The target was an anti-sigma-factor antagonist from Pseudanabaena sp. PCC 7367, possibly a single domain of that protein. Its site was a largely helical surface, with hydrophobic side chains bordered by polar and basic ones. All structures and outcomes below came from computation, not experiment.

Target: MIGVKDATACPVVKMIKPNGRIDRSNYKDIYRQAIAVIETAQPSLNEQADFILVDMQDVRLIDSCGLGTLIALLKAARINGKQLALCSIRPNVKMLLGLTSAFKVFNVFPSDRHFWVDLERFTSDACPLATVAA

Starting 63-residue minibinder, the first lead: NFADFFGFDDDEKREIWEFFIYEFSKNIKKLKKKAKSGEQKELVKYLQPFFSGLVEQFDSEFN

Predicted structure:
């Protein structure tokens, strides 16, 4: 076998989809479930840009504990060599995050489809398989 | 308490929460100045519990 550098690197994307609320009543459970995904997600063999995508589509309510939970997940993802992104944030949650300027902290997409399109642009030179998945 | 659960050190907790409180306070003041209709004023009242939660958590953590 010729000693060719493997130029094919695909980012791995794992999704977390909280349901209903992220608040004082349940933030510990949400964090534990999410951290299990973050810590067990396999990194790509040749890529440093693995992603955790938090789909907020079903999140109707967030309080200050919920905001803190999202920050903690961002830190946990970074510690594990991954990037965290949020998508599909509902208007009322979006307004609260906007008022805290939390969007300066998070990478946010209008939908998971927008994330996938942007990821395609990110990786078009590195991994065509991410763009062919359907 | 909340911050101890996530393993933030005291400096990180303080900086993050101070940023959120400062930004929210600034932005809600702008929103209050622009609120003309009853609907807009009702929106401002809806946002107060979130702000109170941010301040309450900060006070319990650092005071």
């Amino acid at each position: 076998m010729i000693g060719v550098k493997d130029a094919t690197a695909c980012p791995v994307v794992k999704m977390i989809k909280p349901n209903g609320r992220i608040d004082r009543s349940n933030y510990k459970d949400i964090y534990r479930q999410a951290i299990a995904v973050i810590e067990t997600a396999q990194p790509s063999l040749n890529e440093q840009a693995d992603f955790i995508l938090v789909d907020m589509q079903d999140v109707r309510l967030i309080d200050s504990c919920g905001l803190g939970t999202l920050i903690a997940l961002l830190k946990a993802a970074r510690i594990n060599g991954k990037q965290l992104a949020l998508c599909s944030i509902r208007p009322n949650v979006k307004m609260l995050l906007g008022l805290t300027s939390a969007f300066k902290v998070f990478n946010v997409f209008p939908s998971d489809r927008h994330f996938w399109v942007d990821l395609e642009r990110f990786t078009s030179d590195a991994c065509p398989l991410a763009t062919v998945a359907a | 308490n909340f911050a101890d659960f996530f393993g933030f050190d005291d400096d990180e907790k303080r900086e993050i929460w101070e940023f959120f409180i400062y930004e929210f306070s600034k932005n809600i003041k702008k929103l209050k100045k622009k609120a003309k209709s009853g609907e807009q004023k009702e929106l401002v009242k809806y946002l107060q519990p979130f702000f109170s939660g941010l301040v309450e958590q900060f006070d319990s953590e650092f005071n």

The binder's N-terminal loop initially lay against target Y27, Y31 and A72. Its first helix ran from target K75 across I71 to L99, T100 and S101, and its second covered target S64, L67 and M95. All mutations were in the binder.

Relative to the starting design, F5→E + F6→N + F24→H + F50→R weakened the predicted interaction. Binder F5 and F6 had rested on target Y27 and Y31, F24 on L99 and T100, and F50 on a patch including L67 and L96. The variant could not be placed reliably, plausibly because polar or charged groups had replaced so much aromatic surface.

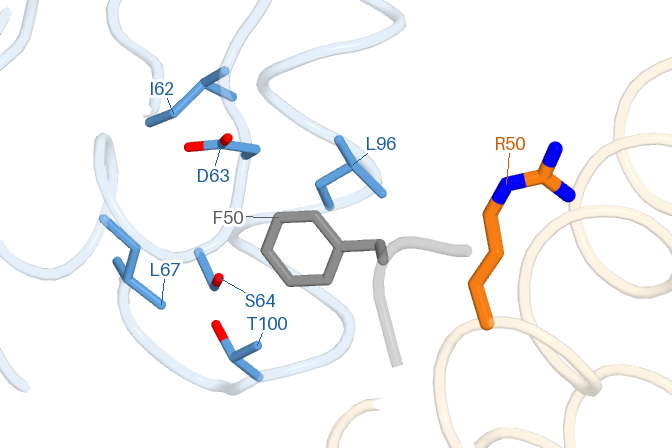
F50→R, overlaid on the earlier pose, is shown near target S64, L67, L96 and T100, with the old side chain gray, the new one orange and target residues blue. These views use one predicted model apiece and draw its polar contacts as dashes; the text counts only contacts that most of the models share.

With A3→K + E23→H, predicted binding was essentially untouched. Neither residue at position 3 made a lasting contact. Histidine kept the packing of E23 against target T100 and S101 but lacked its hydrogen bond to S101, suggesting that this bond was dispensable. The pose shifted, with binder F2 leaving its contacts and F8 reaching target R78. The current lead stayed.

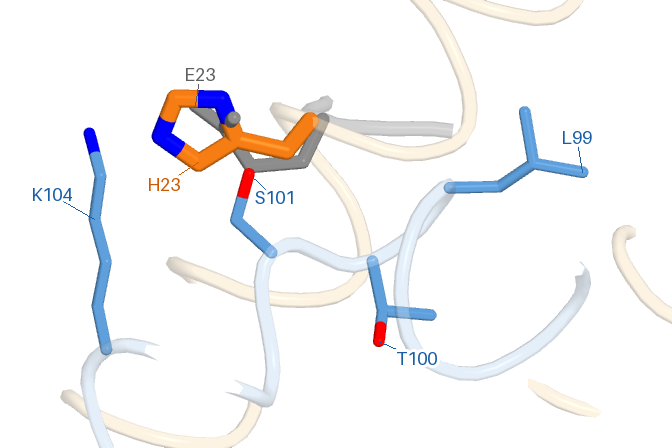
E23→H is shown beside target T100 and S101.

For F6→M + E23→A, binding was expected to decrease. Methionine removed the ring that had lain against target Y27, Y31, T69 and A72, while alanine offered little to pack on T100 and S101. No dependable pose emerged, and either change could have been responsible.

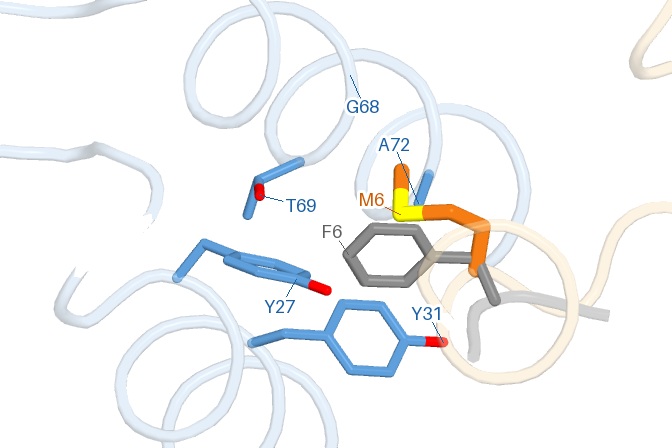
F6→M is shown with target Y27, Y31, T69 and A72.

When F19→L + L47→D was made, predicted binding went down. Binder F19 had touched target S101 and K104, and L47 had packed on M95 and L99. The variant's position was uncertain, but a carboxylate facing those nonpolar side chains was a likely liability.

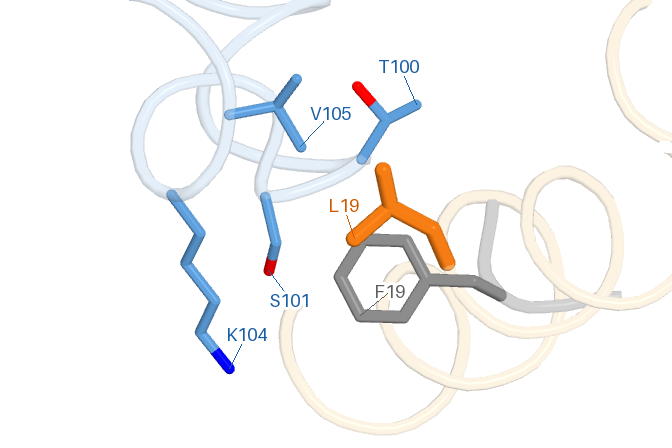
F19→L is shown near target S101, K104 and V105.

The model suggested that E23→I + F24→W left affinity lower than before, with no well-defined complex. Both positions adjoined target T100, and the backbone of binder F24 had hydrogen-bonded to that of L99. A branched nonpolar residue next to a larger ring may have crowded this close approach.

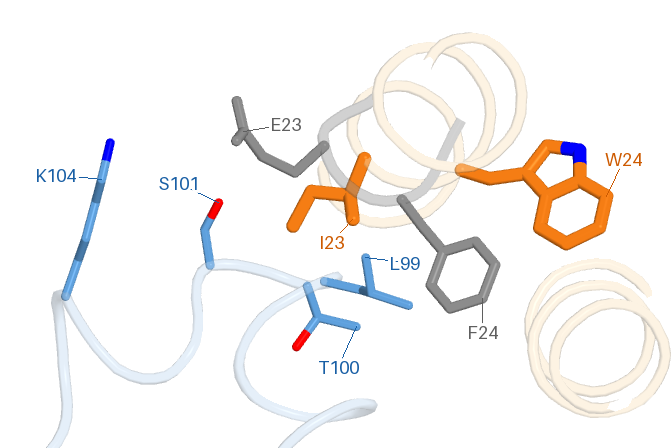
E23→I + F24→W is shown against target L99, T100 and S101.

Compared with the current lead, F2→A + F6→N + G53→Q + L54→H made the modelled interaction weaker. It stripped the loop of rings that had contacted target Y27 and its surroundings, and put larger or more polar groups beside target S64. Without a credible pose, these effects could not be separated.

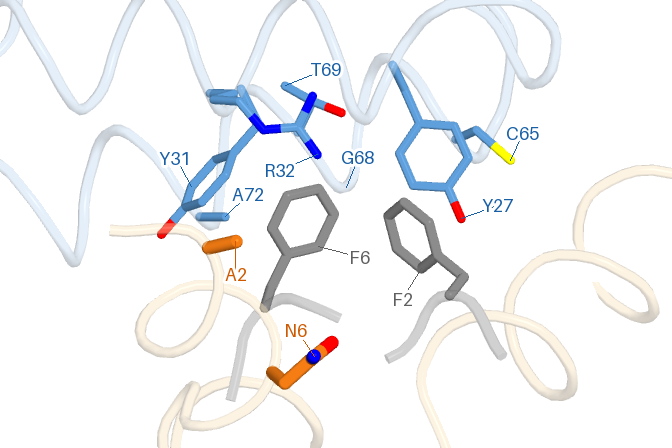
F2→A and F6→N are shown with target Y27, Y31, C65 and G68.

With E23→L + G53→P, binding was predicted to be compromised, and the binder found no settled placement. Leucine removed the polar group facing target S101. Binder G53 had only grazed target S64, but proline there could have distorted the second helix.

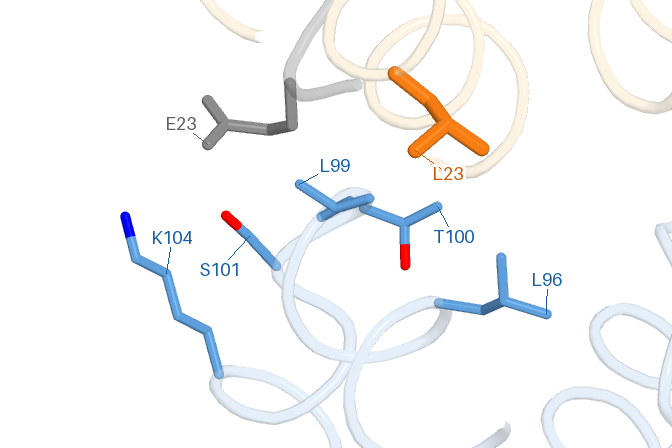
E23→L is overlaid on the earlier pose near target T100 and S101.

For F6→H + F50→K, binding was expected to fall, and the pose was unresolved. Histidine offered a more polar ring to target Y27 and Y31. Lysine, like the earlier arginine, put a charge where binder F50 had covered target L67 and L96, which probably favored a hydrophobic partner.

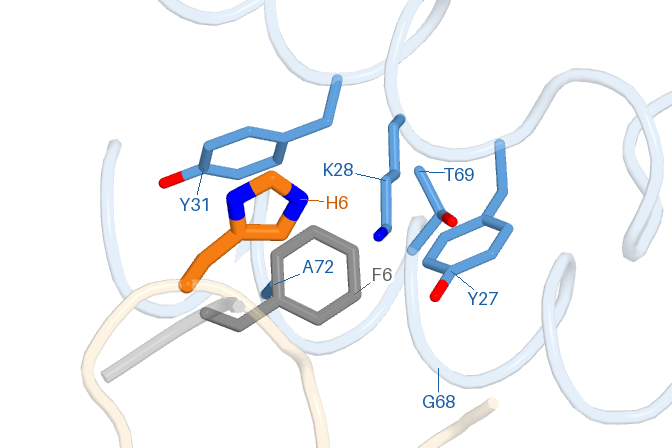
F6→H is shown with target Y27, Y31 and A72.

Making L47→R + G53→A lowered predicted binding and left no trustworthy pose. Alanine was a modest change beside target S64, whereas arginine replaced a leucine lying on M95 and L99. Both charges had now fared poorly at position 47, hinting at a need for nonpolar contact, although neither was tested alone.

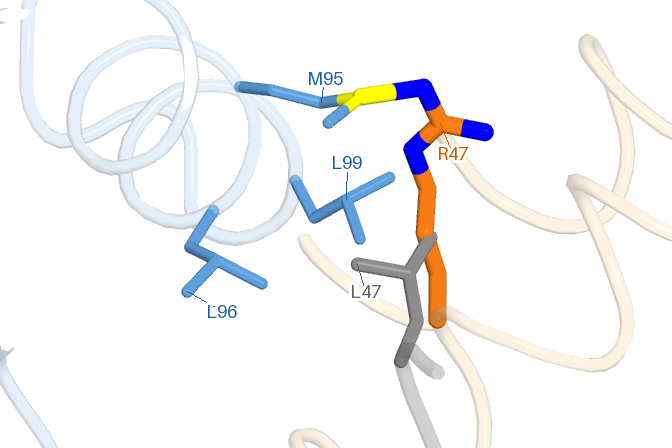
L47→R is shown beside target M95, L96 and L99.

The model put affinity higher than before for K13→E + L43→A, which became the current lead. Binder K13 had made no persistent contact, but glutamate formed a salt bridge with target K75 while the one from binder E12 disappeared. Alanine gave up the contact of L43 with target M95. Elsewhere, binder I16, W17 and F20 gained packing on target V105, I71 and F106, respectively. The charge reversal may have seated the first helix better, though its effect was not isolated.

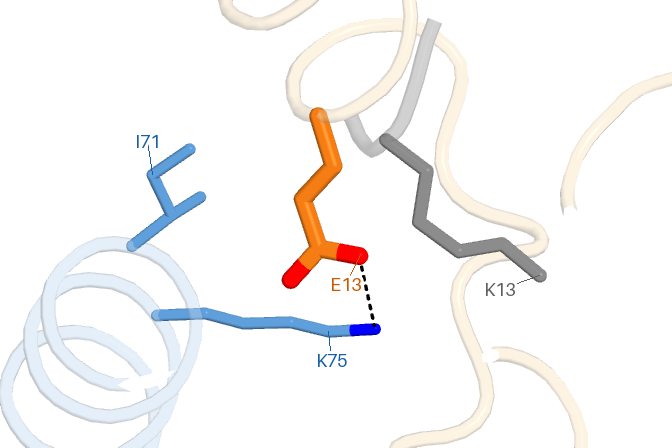
K13→E is shown near target I71 and K75, with the old binder overlaid on the new pose.

Relative to the current lead, F6→P + F24→L strengthened the predicted interaction, and both mutations were kept. Leucine preserved the backbone hydrogen bond to target L99 and the packing on L99 and T100, so an aromatic ring appeared unnecessary there. Proline abandoned the contacts of F6 around target Y27 and Y31 and merely brushed R78. Binder F2 also left Y27, while F8 gained target L74, K75 and R78. The loop had apparently found another seat, which argued against F6 being essential in itself.

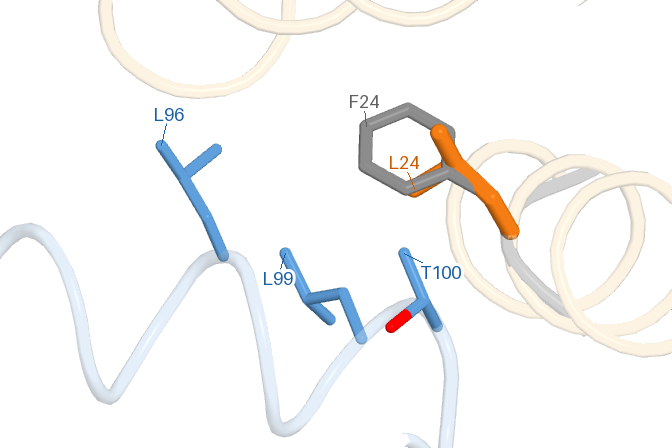
F24→L is shown with target L96, L99 and T100.

With F8→L + Q57→I, binding was predicted to improve, and this variant became the current lead. Leucine retained target L74 and K75 but lost R78. Binder Q57 had hydrogen-bonded to target S64 and the C65 backbone, whereas isoleucine packed against both residues. The backbones of binder F50 and L54 gained hydrogen bonds to S64, possibly compensating for those lost.

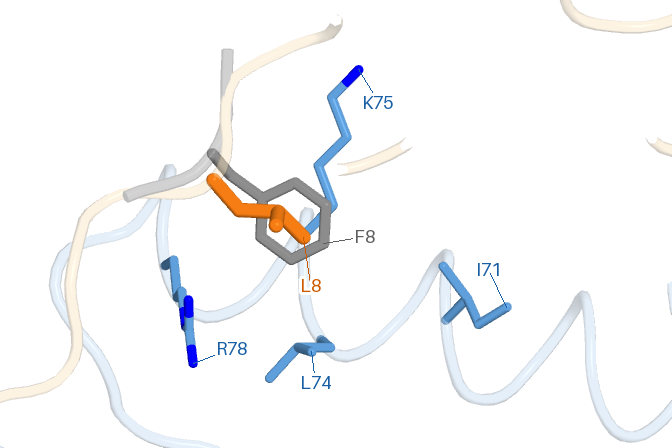
F8→L is shown near target L74, K75 and R78.

For F19→L + F20→M, binding was expected to stay level, so the current lead was retained. Leucine only skimmed the target around S101 and K104, where F19 had packed. Methionine kept target L67, I71 and T100 but lost A102, V105 and F106, and binder I16 and W17 slipped off I71. The thinner contacts did not explain the unchanged outcome, but its tolerance here pointed to L47→D as the likelier problem in the earlier F19→L variant.

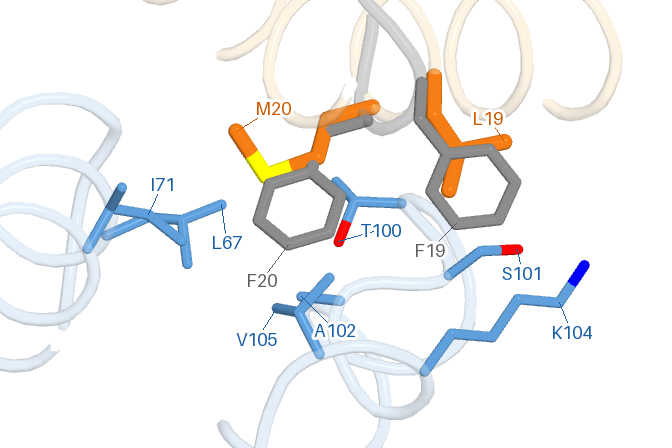
F19→L + F20→M is shown with target L67, I71, T100, K104 and V105.

When D10→L + L31→F was introduced, predicted binding dropped sharply and no reliable pose remained. Binder D10 had formed a salt bridge with target K75, which leucine could not do, and L31 had packed on target L99. Lost charge pairing, excess bulk or both may have been the cause.

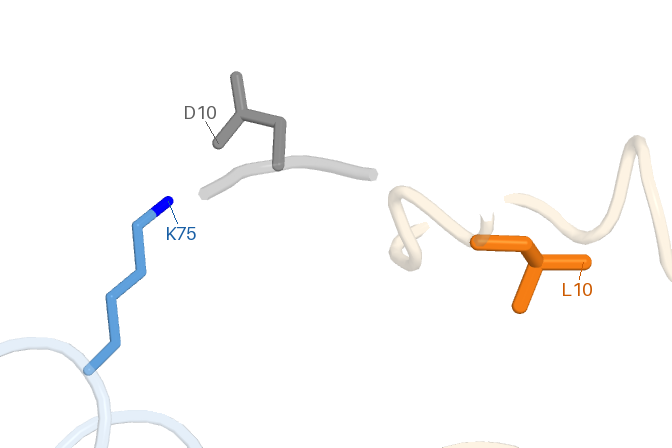
D10→L is overlaid on the earlier pose beside target K75.

The model suggested that F20→Y + F50→P left affinity far lower than before, without a definite placement. Binder F20 had occupied a mostly nonpolar pocket including target L67, I71, V105 and F106, where a hydroxyl might be hard to accommodate. Proline removed the F50 ring from target L67 and L96 and may also have disrupted the second helix.

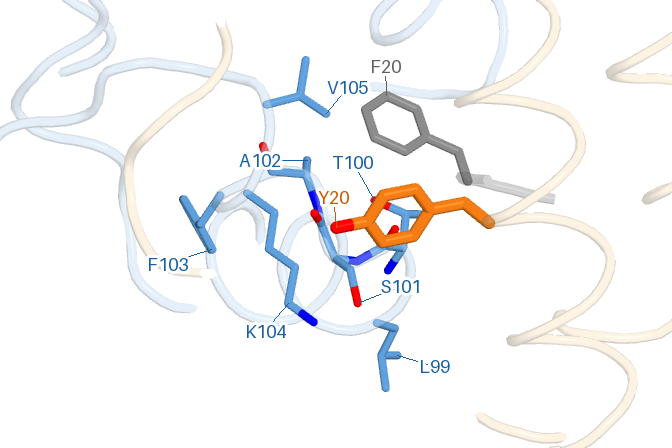
F20→Y is overlaid on the earlier pose near target T100, A102 and V105.

Compared with the current lead, N1→D + G7→V + A43→F + E61→K made the predicted interaction stronger, and all four were carried forward. Phenylalanine packed on target M95 and L99, which alanine had not reached. Aspartate kept a backbone hydrogen bond to target N107 but lost packing on N107 and F109. Valine lightly touched target I79 as well as R78, and position 61 stayed out of steady contact. The added hydrophobic coverage at position 43 was a plausible but unproven source of the gain.

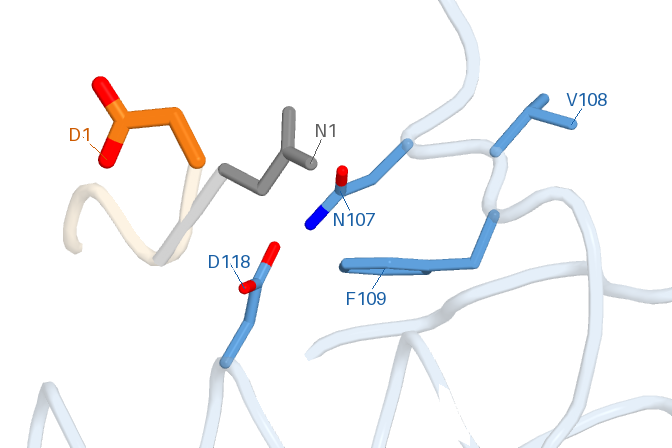
N1→D is shown with target N107 and F109.

With A3→K + F5→L, binding was predicted to be about the same, and neither mutation was adopted. Lysine only glanced off target Q83, to which the A3 backbone had hydrogen-bonded. Leucine packed on target R78 as F5 had, suggesting that this contact did not require a ring.

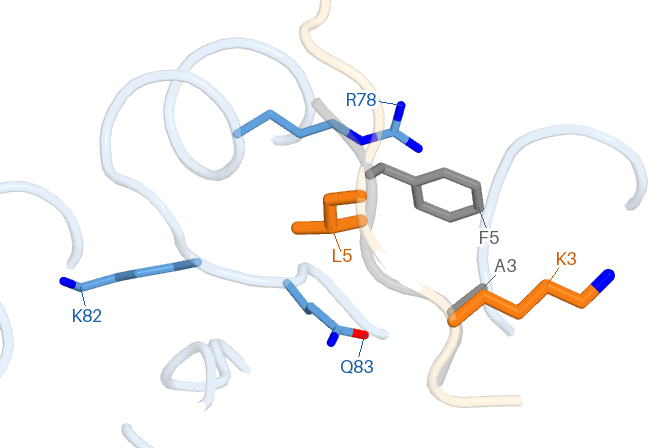
A3→K + F5→L is shown beside target R78 and Q83.

The best design was therefore the lead established by N1→D + G7→V + A43→F + E61→K. It had a confidently modelled interface and was predicted to bind far better than the starting design.

Final sequence: DFADFPVLDDDEEREIWEFFIYELSKNIKKLKKKAKSGEQKEFVKYLQPFFSGLVEIFDSKFN

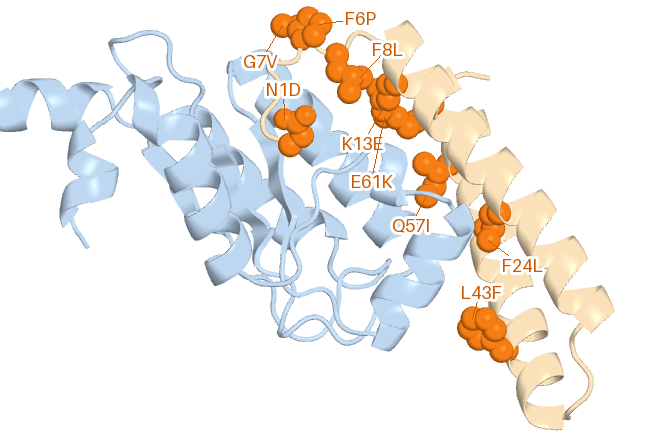
The final complex is shown with the target pale blue, the binder pale orange and side chains that differ from the start as orange spheres.

Overall, the predictions favored a hydrophobic core, with binder F20 and F50 over target L67 and its neighbors, I16 and W17 on I71, and L24, L31, F43 and L47 around L99. Methionine was tolerated at position 20, and the best design had leucine at 24 and isoleucine at 57. At the edges, they favored acidic residues at binder positions 10 and 13 facing target K75, glutamate or histidine at 23 beside S101, and hydrogen bonds from positions 24 and 27 to the target L99 backbone. The preferred loop placed binder L8 against target L74, K75 and R78, and F2 against a patch including F51, F109, F115 and F122.

The changes to avoid, inferred only from combined mutations, were charges at binder positions 47 and 50, proline at 50 or 53, tyrosine at 20, histidine or tryptophan at 24, aliphatic residues at 23, and loss of the acid at 10 together with added bulk at 31.